The target is a DUF4326 domain-containing protein from Cyanophyceae.

Target sequence: MNLQLMNGKVTGFVGKNKIYIGRENRRYQLAPSPLANPYVIGRDGNRTEIIAKYRLWLWHNIQHWQKTRELNPVIEELLNICERLSQGQSLIFTCWCSPKACHGEVLIRCVHWMMQQDFTS

Starting minibinder sequence: QSVAEIATHLASQRALMFMKRAKRAGLSKEEIDNGIAAFKEVKNLLIAGKASDKELERVARKYLGKKGQKIFLANARELLRRFRAQ

Co-folded model of the target and the binder:
Amino acid sequence: MNLQLMNGKVTGFVGKNKIYIGRENRRYQLAPSPLANPYVIGRDGNRTEIIAKYRLWLWHNIQHWQKTRELNPVIEELLNICERLSQGQSLIFTCWCSPKACHGEVLIRCVHWMMQQDFTS
Amino acid sequence: QSVAEIATHLASQRALMFMKRAKRAGLSKEEIDNGIAAFKEVKNLLIAGKASDKELERVARKYLGKKGQKIFLANARELLRRFRAQ
């Protein structure tokens, strides 16, 4: 599995194998990702706190989907990412934060977990 | 990487794609759960060296109605193809 996190200012935010994971940015004409962190530094805590909140929020979405089989944009995007990785694609998540810590690190670990799980069990 | 590990990984990924497509097609939670059980049986057939197109069709009929069979078989045939390419 080949999945990386890069600052979009370094590699560009969009492209064939790039997945933007940030909030709407009108200056760059970037639509909001369903995987963006819904928690804002300052408003919802410091960087560490909002990343922890993102982890719980993401896990809640997954648990809800496992129990109900309901799709929402978060789950649809996660499943699309898993499909592309299973096809052998190399993917880059693009964010604004790297090398500073951000929700993209949580997201990579989540996708790694999904690729290692046995969903037939 | 063992045969069992390969079969499990491939079946799990095809089951994820089945769940997405089945929900989009309007299948119920029960119908989706039955499809997941079908992929578990396919995984076990792969591990046993007994998987074939005929067996995939039998599993589809065992677990699913007509609409679910179509979605399942598209994913299960891809699973078998990828497994054989290992």

Every structure and effect described here comes from computational prediction, and none has been confirmed by experiment.

## Design 1: Lys20Ile

For the binder's Lys20Ile variant, predicted affinity falls relative to the baseline (the best design so far, here the starting sequence). Lys20, in helix 1, lies against target Leu79, hydrogen-bonds to Asn80 and forms a salt bridge with Glu83. Isoleucine keeps Leu79 and reaches Leu71 but gives up both polar interactions. Binder Arg14 and Arg82 pair with Glu83 instead, apparently without making up the loss. Lysine stays.

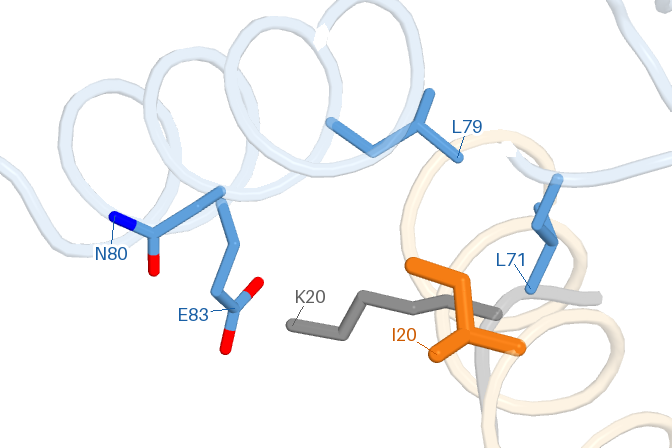
Lys20Ile with target Leu71, Leu79, Asn80 and Glu83; in the close-ups, the old side chain is gray, the new one orange and target residues blue. Each close-up shows one of several predicted models, with close polar atoms joined by dashes; the text counts only contacts that most of the models share.

## Design 2: Leu16Phe

Introduced into the baseline, Leu16Phe produces a large loss in predicted binding. Leu16, in helix 1, sits in a hydrophobic patch formed by target Trp65, Leu79, Cys82 and Phe119. With phenylalanine, the binder cannot be placed reliably on the target. The ring is suitably nonpolar, so its greater bulk and different shape are the likely problem. The mutation is dropped.

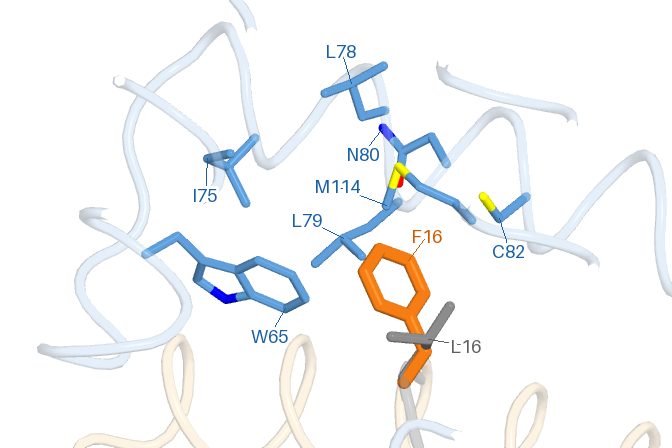
Leu16Phe laid onto the earlier design's pose, with target residues including Trp65, Leu79, Cys82 and Met114.

## Design 3: Lys23Gly

Once Lys23Gly is introduced, the design is predicted to bind much more tightly. Lys23, in helix 1, rests against target Glu70 and Leu71 and forms a salt bridge with Glu70, whereas glycine only grazes Leu71. Elsewhere, binder Met19 meets target Phe119, and Ser12 and Lys43 gain hydrogen bonds to Asp118 and the Thr120 backbone, respectively. Binder His9 lets go of target Met115, and Ser12 of the Gln117 backbone.

Removing the long side chain may let the helix settle better against the target, which would outweigh the lost salt bridge. This design becomes the baseline.

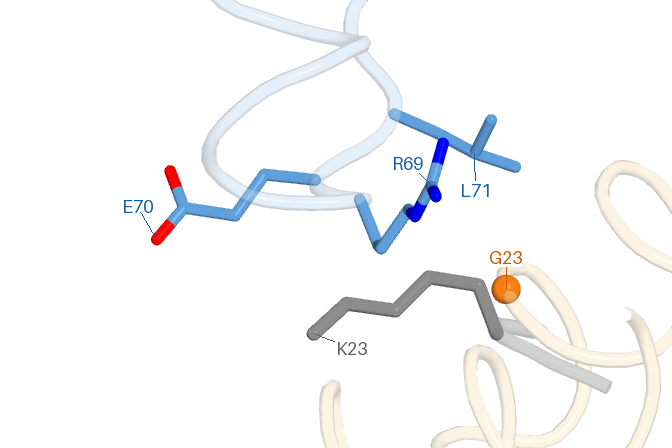
Lys23Gly with target Arg69, Glu70 and Leu71.

## Design 4: Ala11Asn/Lys29Trp/Phe39Leu

For the Ala11Asn/Lys29Trp/Phe39Leu variant, modelled affinity falls sharply. Asn11, in helix 1, gains a hydrogen bond to target Thr120. In helix 2, Trp29 keeps the lysine's contact with target Arg69 but loses Thr68, and Leu39 stays as marginal to Thr120 as phenylalanine is. Among other shifts, binder Leu16 loses target Trp65. A bulky ring may fit poorly at position 29, but the three effects cannot be separated, and the set is discarded.

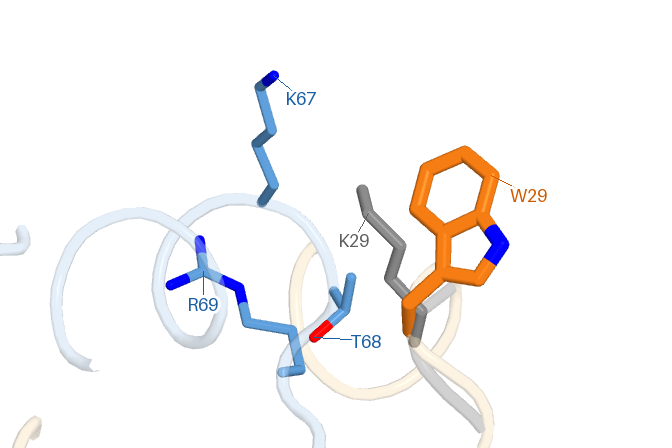
Lys29Trp with target Lys67, Thr68 and Arg69.

## Design 5: Ser12Lys/Ile36Lys/Lys40Ala

Together, Ser12Lys/Ile36Lys/Lys40Ala produce a large loss in computed binding, and no dependable complex emerges. In the baseline, Ser12 of helix 1 nestles against target Asp118 and hydrogen-bonds to it and to the Phe119 backbone. Ile36 and Lys40, in helix 2, only skim the target around Thr120. Replacing the closely engaged serine with a long lysine is a plausible cause, though this design does not isolate it. The baseline is unchanged.

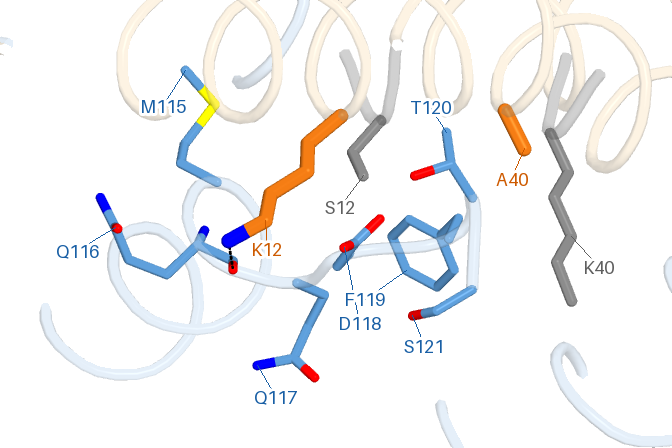
Ser12Lys and Lys40Ala with the target stretch from Met115 to Ser121.

## Design 6: Asp53Glu

With Asp53Glu, the design is expected to bind about as tightly as before. Position 53 lies in helix 3 and has no lasting contact with the target as either residue. Keeping the charge while adding a methylene group away from the interface gives little reason for a change. Aspartate is retained.

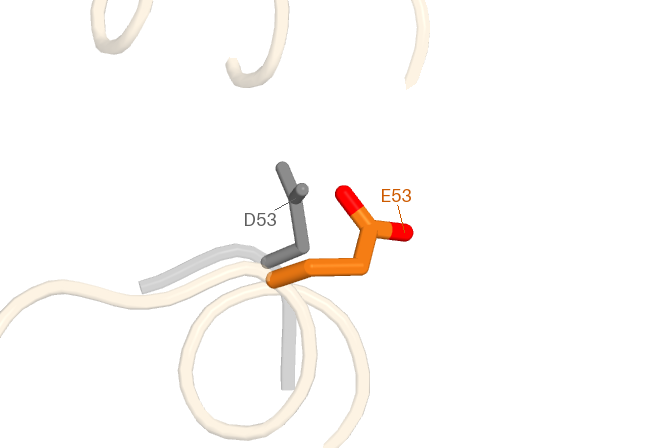
Asp53Glu, with no target residue near enough to be drawn.

## Design 7: Met17Phe

For the Met17Phe variant, predicted affinity stays roughly level. Met17, in helix 1, lies against target Cys82 and Glu83, and phenylalanine keeps both while extending to Ser86. Binder Arg14 loses its hydrogen bond to that serine, and bonds shift around the target's C-terminal tail. Position 17 seems to have room for a ring that position 16 lacks, but with no clear benefit the mutation is not kept.

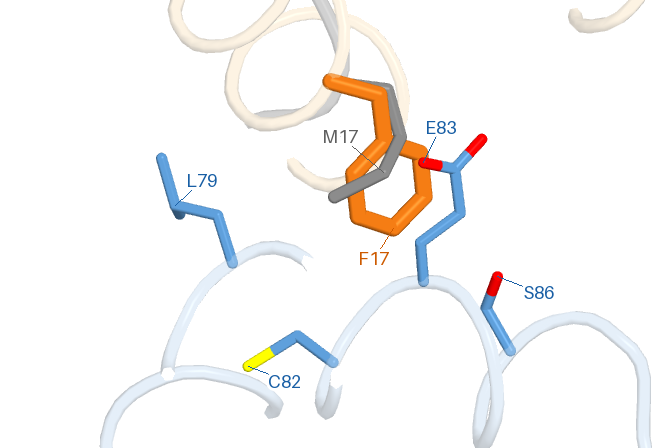
Met17Phe with target Leu79, Cys82, Glu83 and Ser86.

## Design 8: Lys20Arg

Introduced into the baseline, Lys20Arg produces a loss in predicted binding. Arginine preserves the lysine's interactions with target Leu79, Asn80 and Glu83, and even adds a salt bridge to Glu76. The contacts do not explain the loss. Since isoleucine also fares worse, the site may favor lysine's combination of positive charge and a slim, flexible chain. Lysine remains.

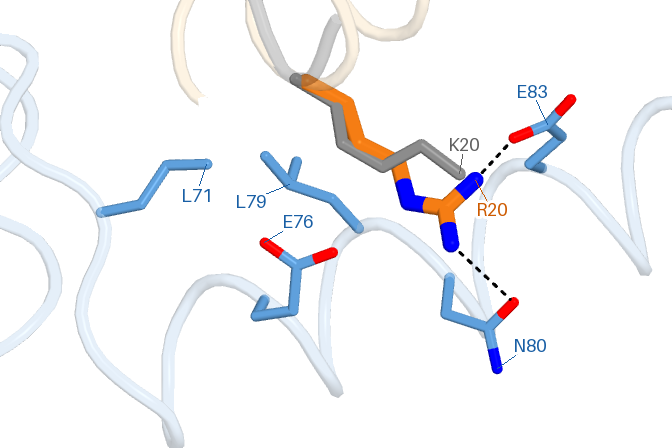
Lys20Arg with target Leu71, Glu76, Leu79, Asn80 and Glu83.

## Design 9: Ser12Glu

Once Ser12Glu is introduced, the design becomes a far weaker binder in the prediction, with no trustworthy placement on the target. Glutamate removes the hydroxyl that bonds to the target's tail and would bring a negative charge beside Asp118. Repulsion may contribute, but the design with lysine here also loses its placement, so limited space is an explanation that fits both. The mutation is dropped.

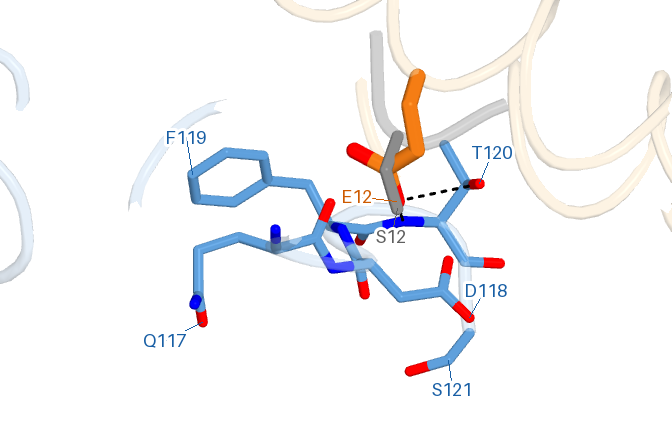
Ser12Glu with target Gln117, Asp118, Phe119, Thr120 and Ser121.

## Design 10: Asn44Phe

For the Asn44Phe variant, computed affinity rises. Neither residue at this helix 2 position makes sustained contact with the target. Binder Ser12 trades its hydrogen bond with target Asp118 for one to the Gln117 backbone, and Lys43 loses its bond to the Thr120 backbone. These shifts do not account for the gain, which may come indirectly from how helix 2 sits within the binder. Phe44 joins Gly23 in the baseline.

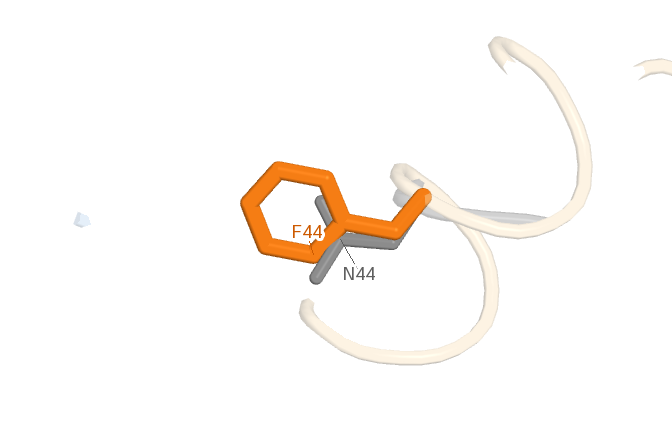
Asn44Phe, with no target residue within drawing range.

## Design 11: Ile32Glu

Added to the baseline, Ile32Glu produces a large loss in modelled binding. Ile32, in helix 2, leans against target Arg69. Glutamate keeps that contact and adds a salt bridge, but binder Lys29 now comes close to the like-charged arginine. Binder Asp33 already pairs with Arg69, so another acid may offer little in exchange for the lost nonpolar surface and the possible repulsion. Isoleucine stays.

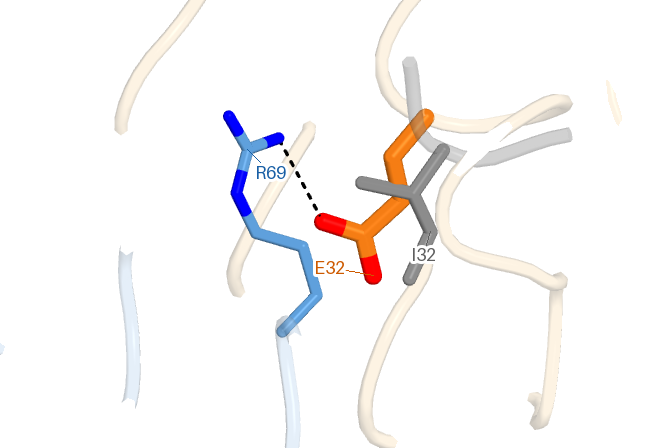
Ile32Glu with target Arg69.

## Design 12: His9Ile/Lys29Glu/Asp33Glu

Once His9Ile/Lys29Glu/Asp33Glu are introduced, the design is predicted to bind far more weakly, and its position on the target becomes uncertain. In the baseline, His9 of helix 1 only brushes target Met115, while in helix 2 Lys29 lies along Thr68 and Arg69, and Asp33 forms a salt bridge with Arg69. Reversing one charge and lengthening a nearby acid could upset the fit to this loop, but no single mutation can be blamed. None is carried forward.

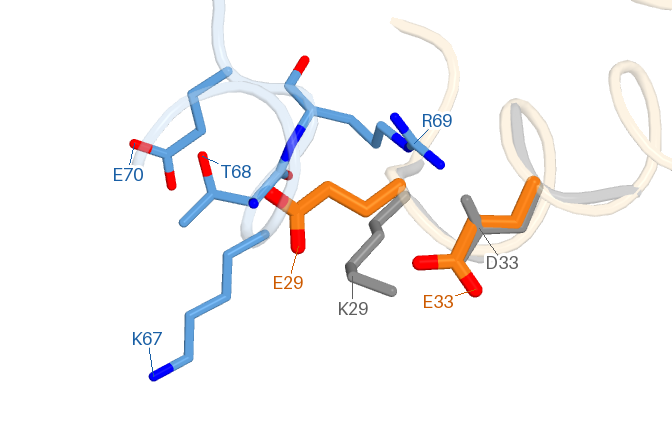
Asp33Glu and Lys29Glu laid onto the earlier design's pose, with target Lys67, Thr68, Arg69 and Glu70.

## Design 13: Ala15Arg

For the Ala15Arg variant, predicted affinity falls steeply. Ala15, in helix 1, makes only slight contact with target Thr120. Arginine reaches Asp118 and hydrogen-bonds to the backbone of Gln117 and Asp118. However, binder Thr8 and Ser12 no longer rest against Asp118, and Ser12 loses its bond to Gln117. The large side chain appears to displace the tail from its existing partners, so alanine is retained.

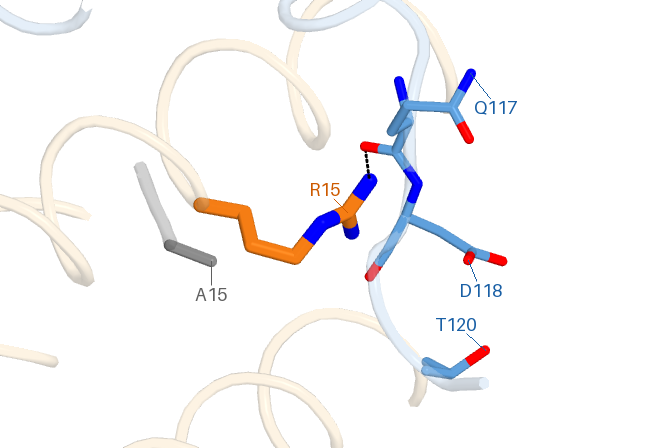
Ala15Arg with target Gln117, Asp118 and Thr120.

## Design 14: Lys43Ile

Introduced into the baseline, Lys43Ile produces a large loss in computed binding and leaves no reliable bound arrangement. Lys43, in helix 2, forms a salt bridge with target Asp118 and a hydrogen bond with Thr120. A short, branched hydrocarbon can supply neither, which suggests that these interactions help hold the tail against the binder. The mutation is discarded.

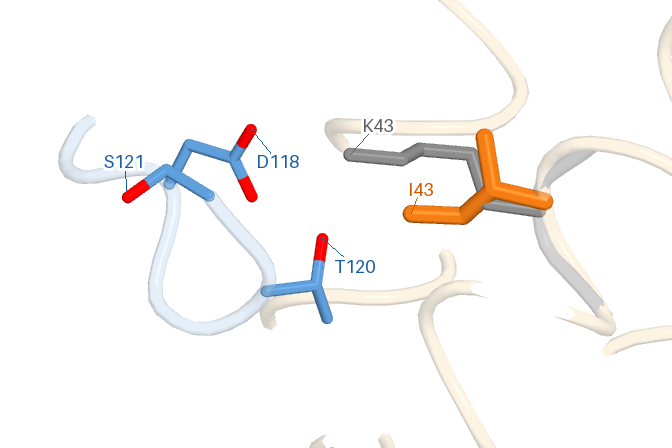
Lys43Ile laid onto the earlier design's pose, with target Asp118, Thr120 and Ser121.

## Design 15: Arg24Lys/Phe39Leu/Asn75Glu

With Arg24Lys/Phe39Leu/Asn75Glu, the design is expected to bind more tightly. Lys24, in helix 1, keeps the arginine's salt bridge to target Glu76 and also settles against Leu71 and Glu76. Leu39 remains at the fringe of target Thr120, and Glu75, in helix 4, has no persistent target contact. Binder Lys43 regains its bond to the Thr120 backbone, while Arg14 loses its bond to target Ser86.

The closer fit at position 24 is a possible cause, but the credit belongs to the set, and all three mutations enter the baseline. Phe39Leu also appears in Design 4, so it is unlikely to explain that loss alone.

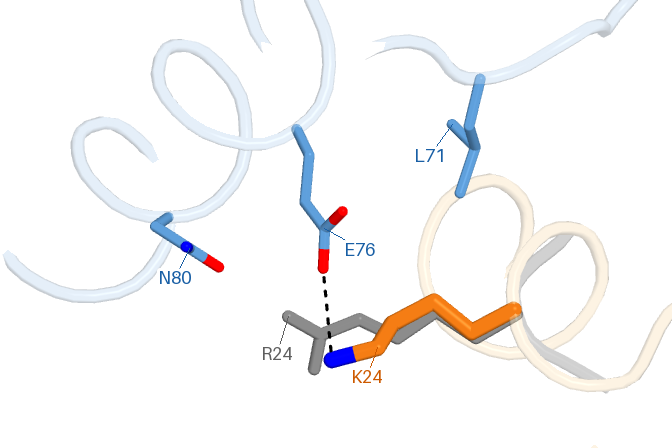
Arg24Lys with target Leu71, Glu76 and Asn80.

## Design 16: Lys29Asn

For the Lys29Asn variant, modelled affinity falls. Asparagine still touches target Arg69, but replaces the lysine's close fit against Thr68 with a hydrogen bond to its backbone. Binder Lys43 also loses its bond to the target's Thr120 backbone. A long, flexible chain may suit this loop best, which would also agree with the losses in the combinations containing tryptophan or glutamate here. Lysine stays.

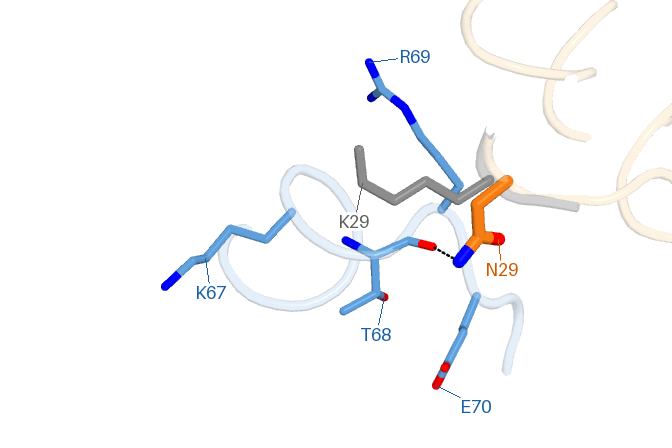
Lys29Asn with target Lys67, Thr68, Arg69 and Glu70.

## Design 17: Lys43Gln

Placed in the baseline, Lys43Gln produces a large loss in predicted binding. Glutamine keeps a hydrogen bond to target Thr120 but loses both the bond to its backbone and the salt bridge with Asp118. A new contact between binder Ala15 and target Phe119 does not compensate. Taken with Lys43Ile, this suggests that polarity alone is insufficient and that the positive charge matters. The mutation is not kept.

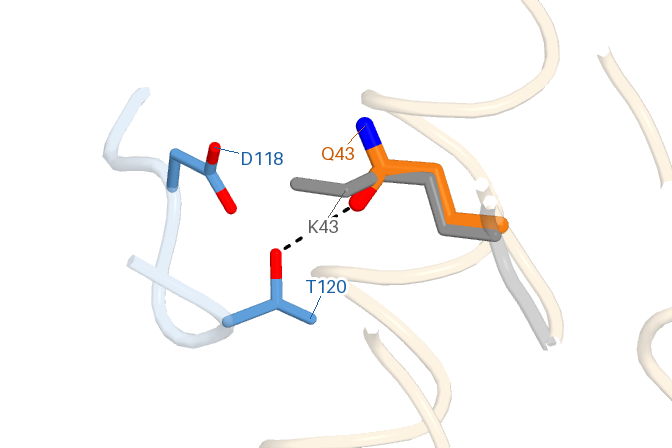
Lys43Gln with target Asp118 and Thr120.

## Design 18: Lys20Arg

Once Lys20Arg is introduced into the current baseline, the design is predicted to bind more weakly. Arginine keeps target Leu79 and the Glu83 salt bridge, but touches Asn80 without hydrogen-bonding to it. Binder Lys24, a helical turn away, loses its contact with target Leu71 and its salt bridge to Glu76. The details differ from Design 8, but a poorer fit of the broader guanidinium group could underlie both results. Lysine is retained.

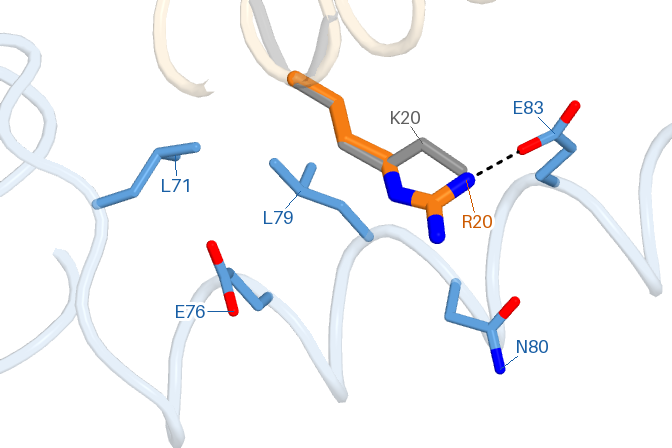
Lys20Arg with target Leu71, Glu76, Leu79, Asn80 and Glu83.

## Design 19: Gln13His

For the Gln13His variant, computed affinity stays about level. Gln13, in helix 1, touches target Ser86, whereas histidine lies against Met115 and hydrogen-bonds to its backbone. Binder Lys43 loses its bond to the target's Thr120 backbone. The exchanges appear to balance, and the baseline is unchanged.

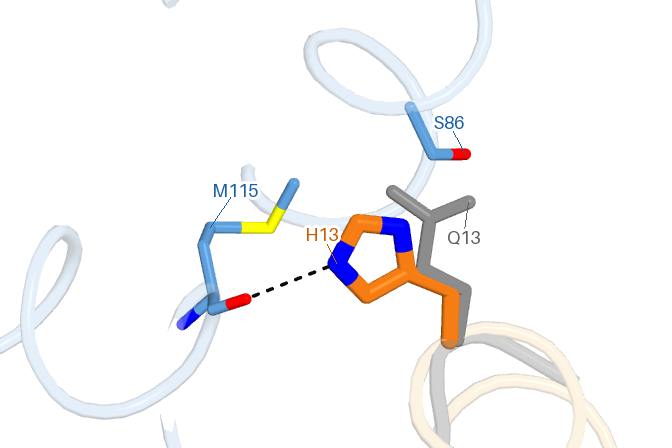
Gln13His with target Ser86 and Met115.

## What this target favors

The best design overall is Design 15, which carries Lys23Gly/Arg24Lys/Phe39Leu/Asn44Phe/Asn75Glu. It has a confidently modelled interface and is predicted to bind much more tightly than the starting sequence.

Final sequence: QSVAEIATHLASQRALMFMKRAGKAGLSKEEIDNGIAALKEVKFLLIAGKASDKELERVARKYLGKKGQKIFLAEARELLRRFRAQ

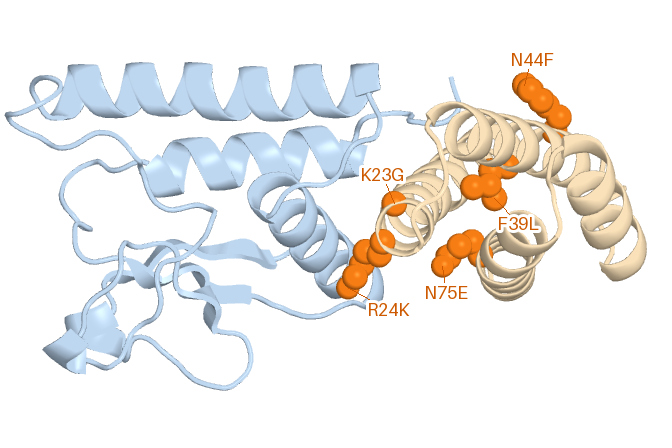
The whole final complex, with the target pale blue, the binder pale orange and side chains that differ from the start as orange spheres.

The predictions favor a hydrophobic center on binder helix 1. Leu16 meets target Leu79, Cys82, Met114 and Phe119, and Met19 covers Trp65, Arg69 and Phe119. Beside this center, Lys20 serves target Asn80 and Glu83, and binder Arg21 and Lys24 pair with Glu83 and Glu76, respectively. Position 20 does better with lysine than with isoleucine or arginine, and position 23 does much better with glycine than with lysine.

At the target's tail, the predictions favor a small hydrogen-bonding serine at binder position 12, a small alanine at 15 and a positively charged lysine at 43 to engage Asp118 and Thr120. Around target Arg69, they favor the binder's long Lys29, nonpolar Ile32 and acidic Asp33, although the last is never varied alone. Binder positions 13, 17 and 53 tolerate the substitutions tried, and phenylalanine at 44 helps without a direct contact.

The changes to avoid, according to the predictions, are added bulk at binder positions 12, 15 and 16, an acid at 32, and removal of the charge at 20 or 43. An extra salt bridge or hydrogen bond is a poor guide by itself, since several designs gain one and still lose predicted affinity.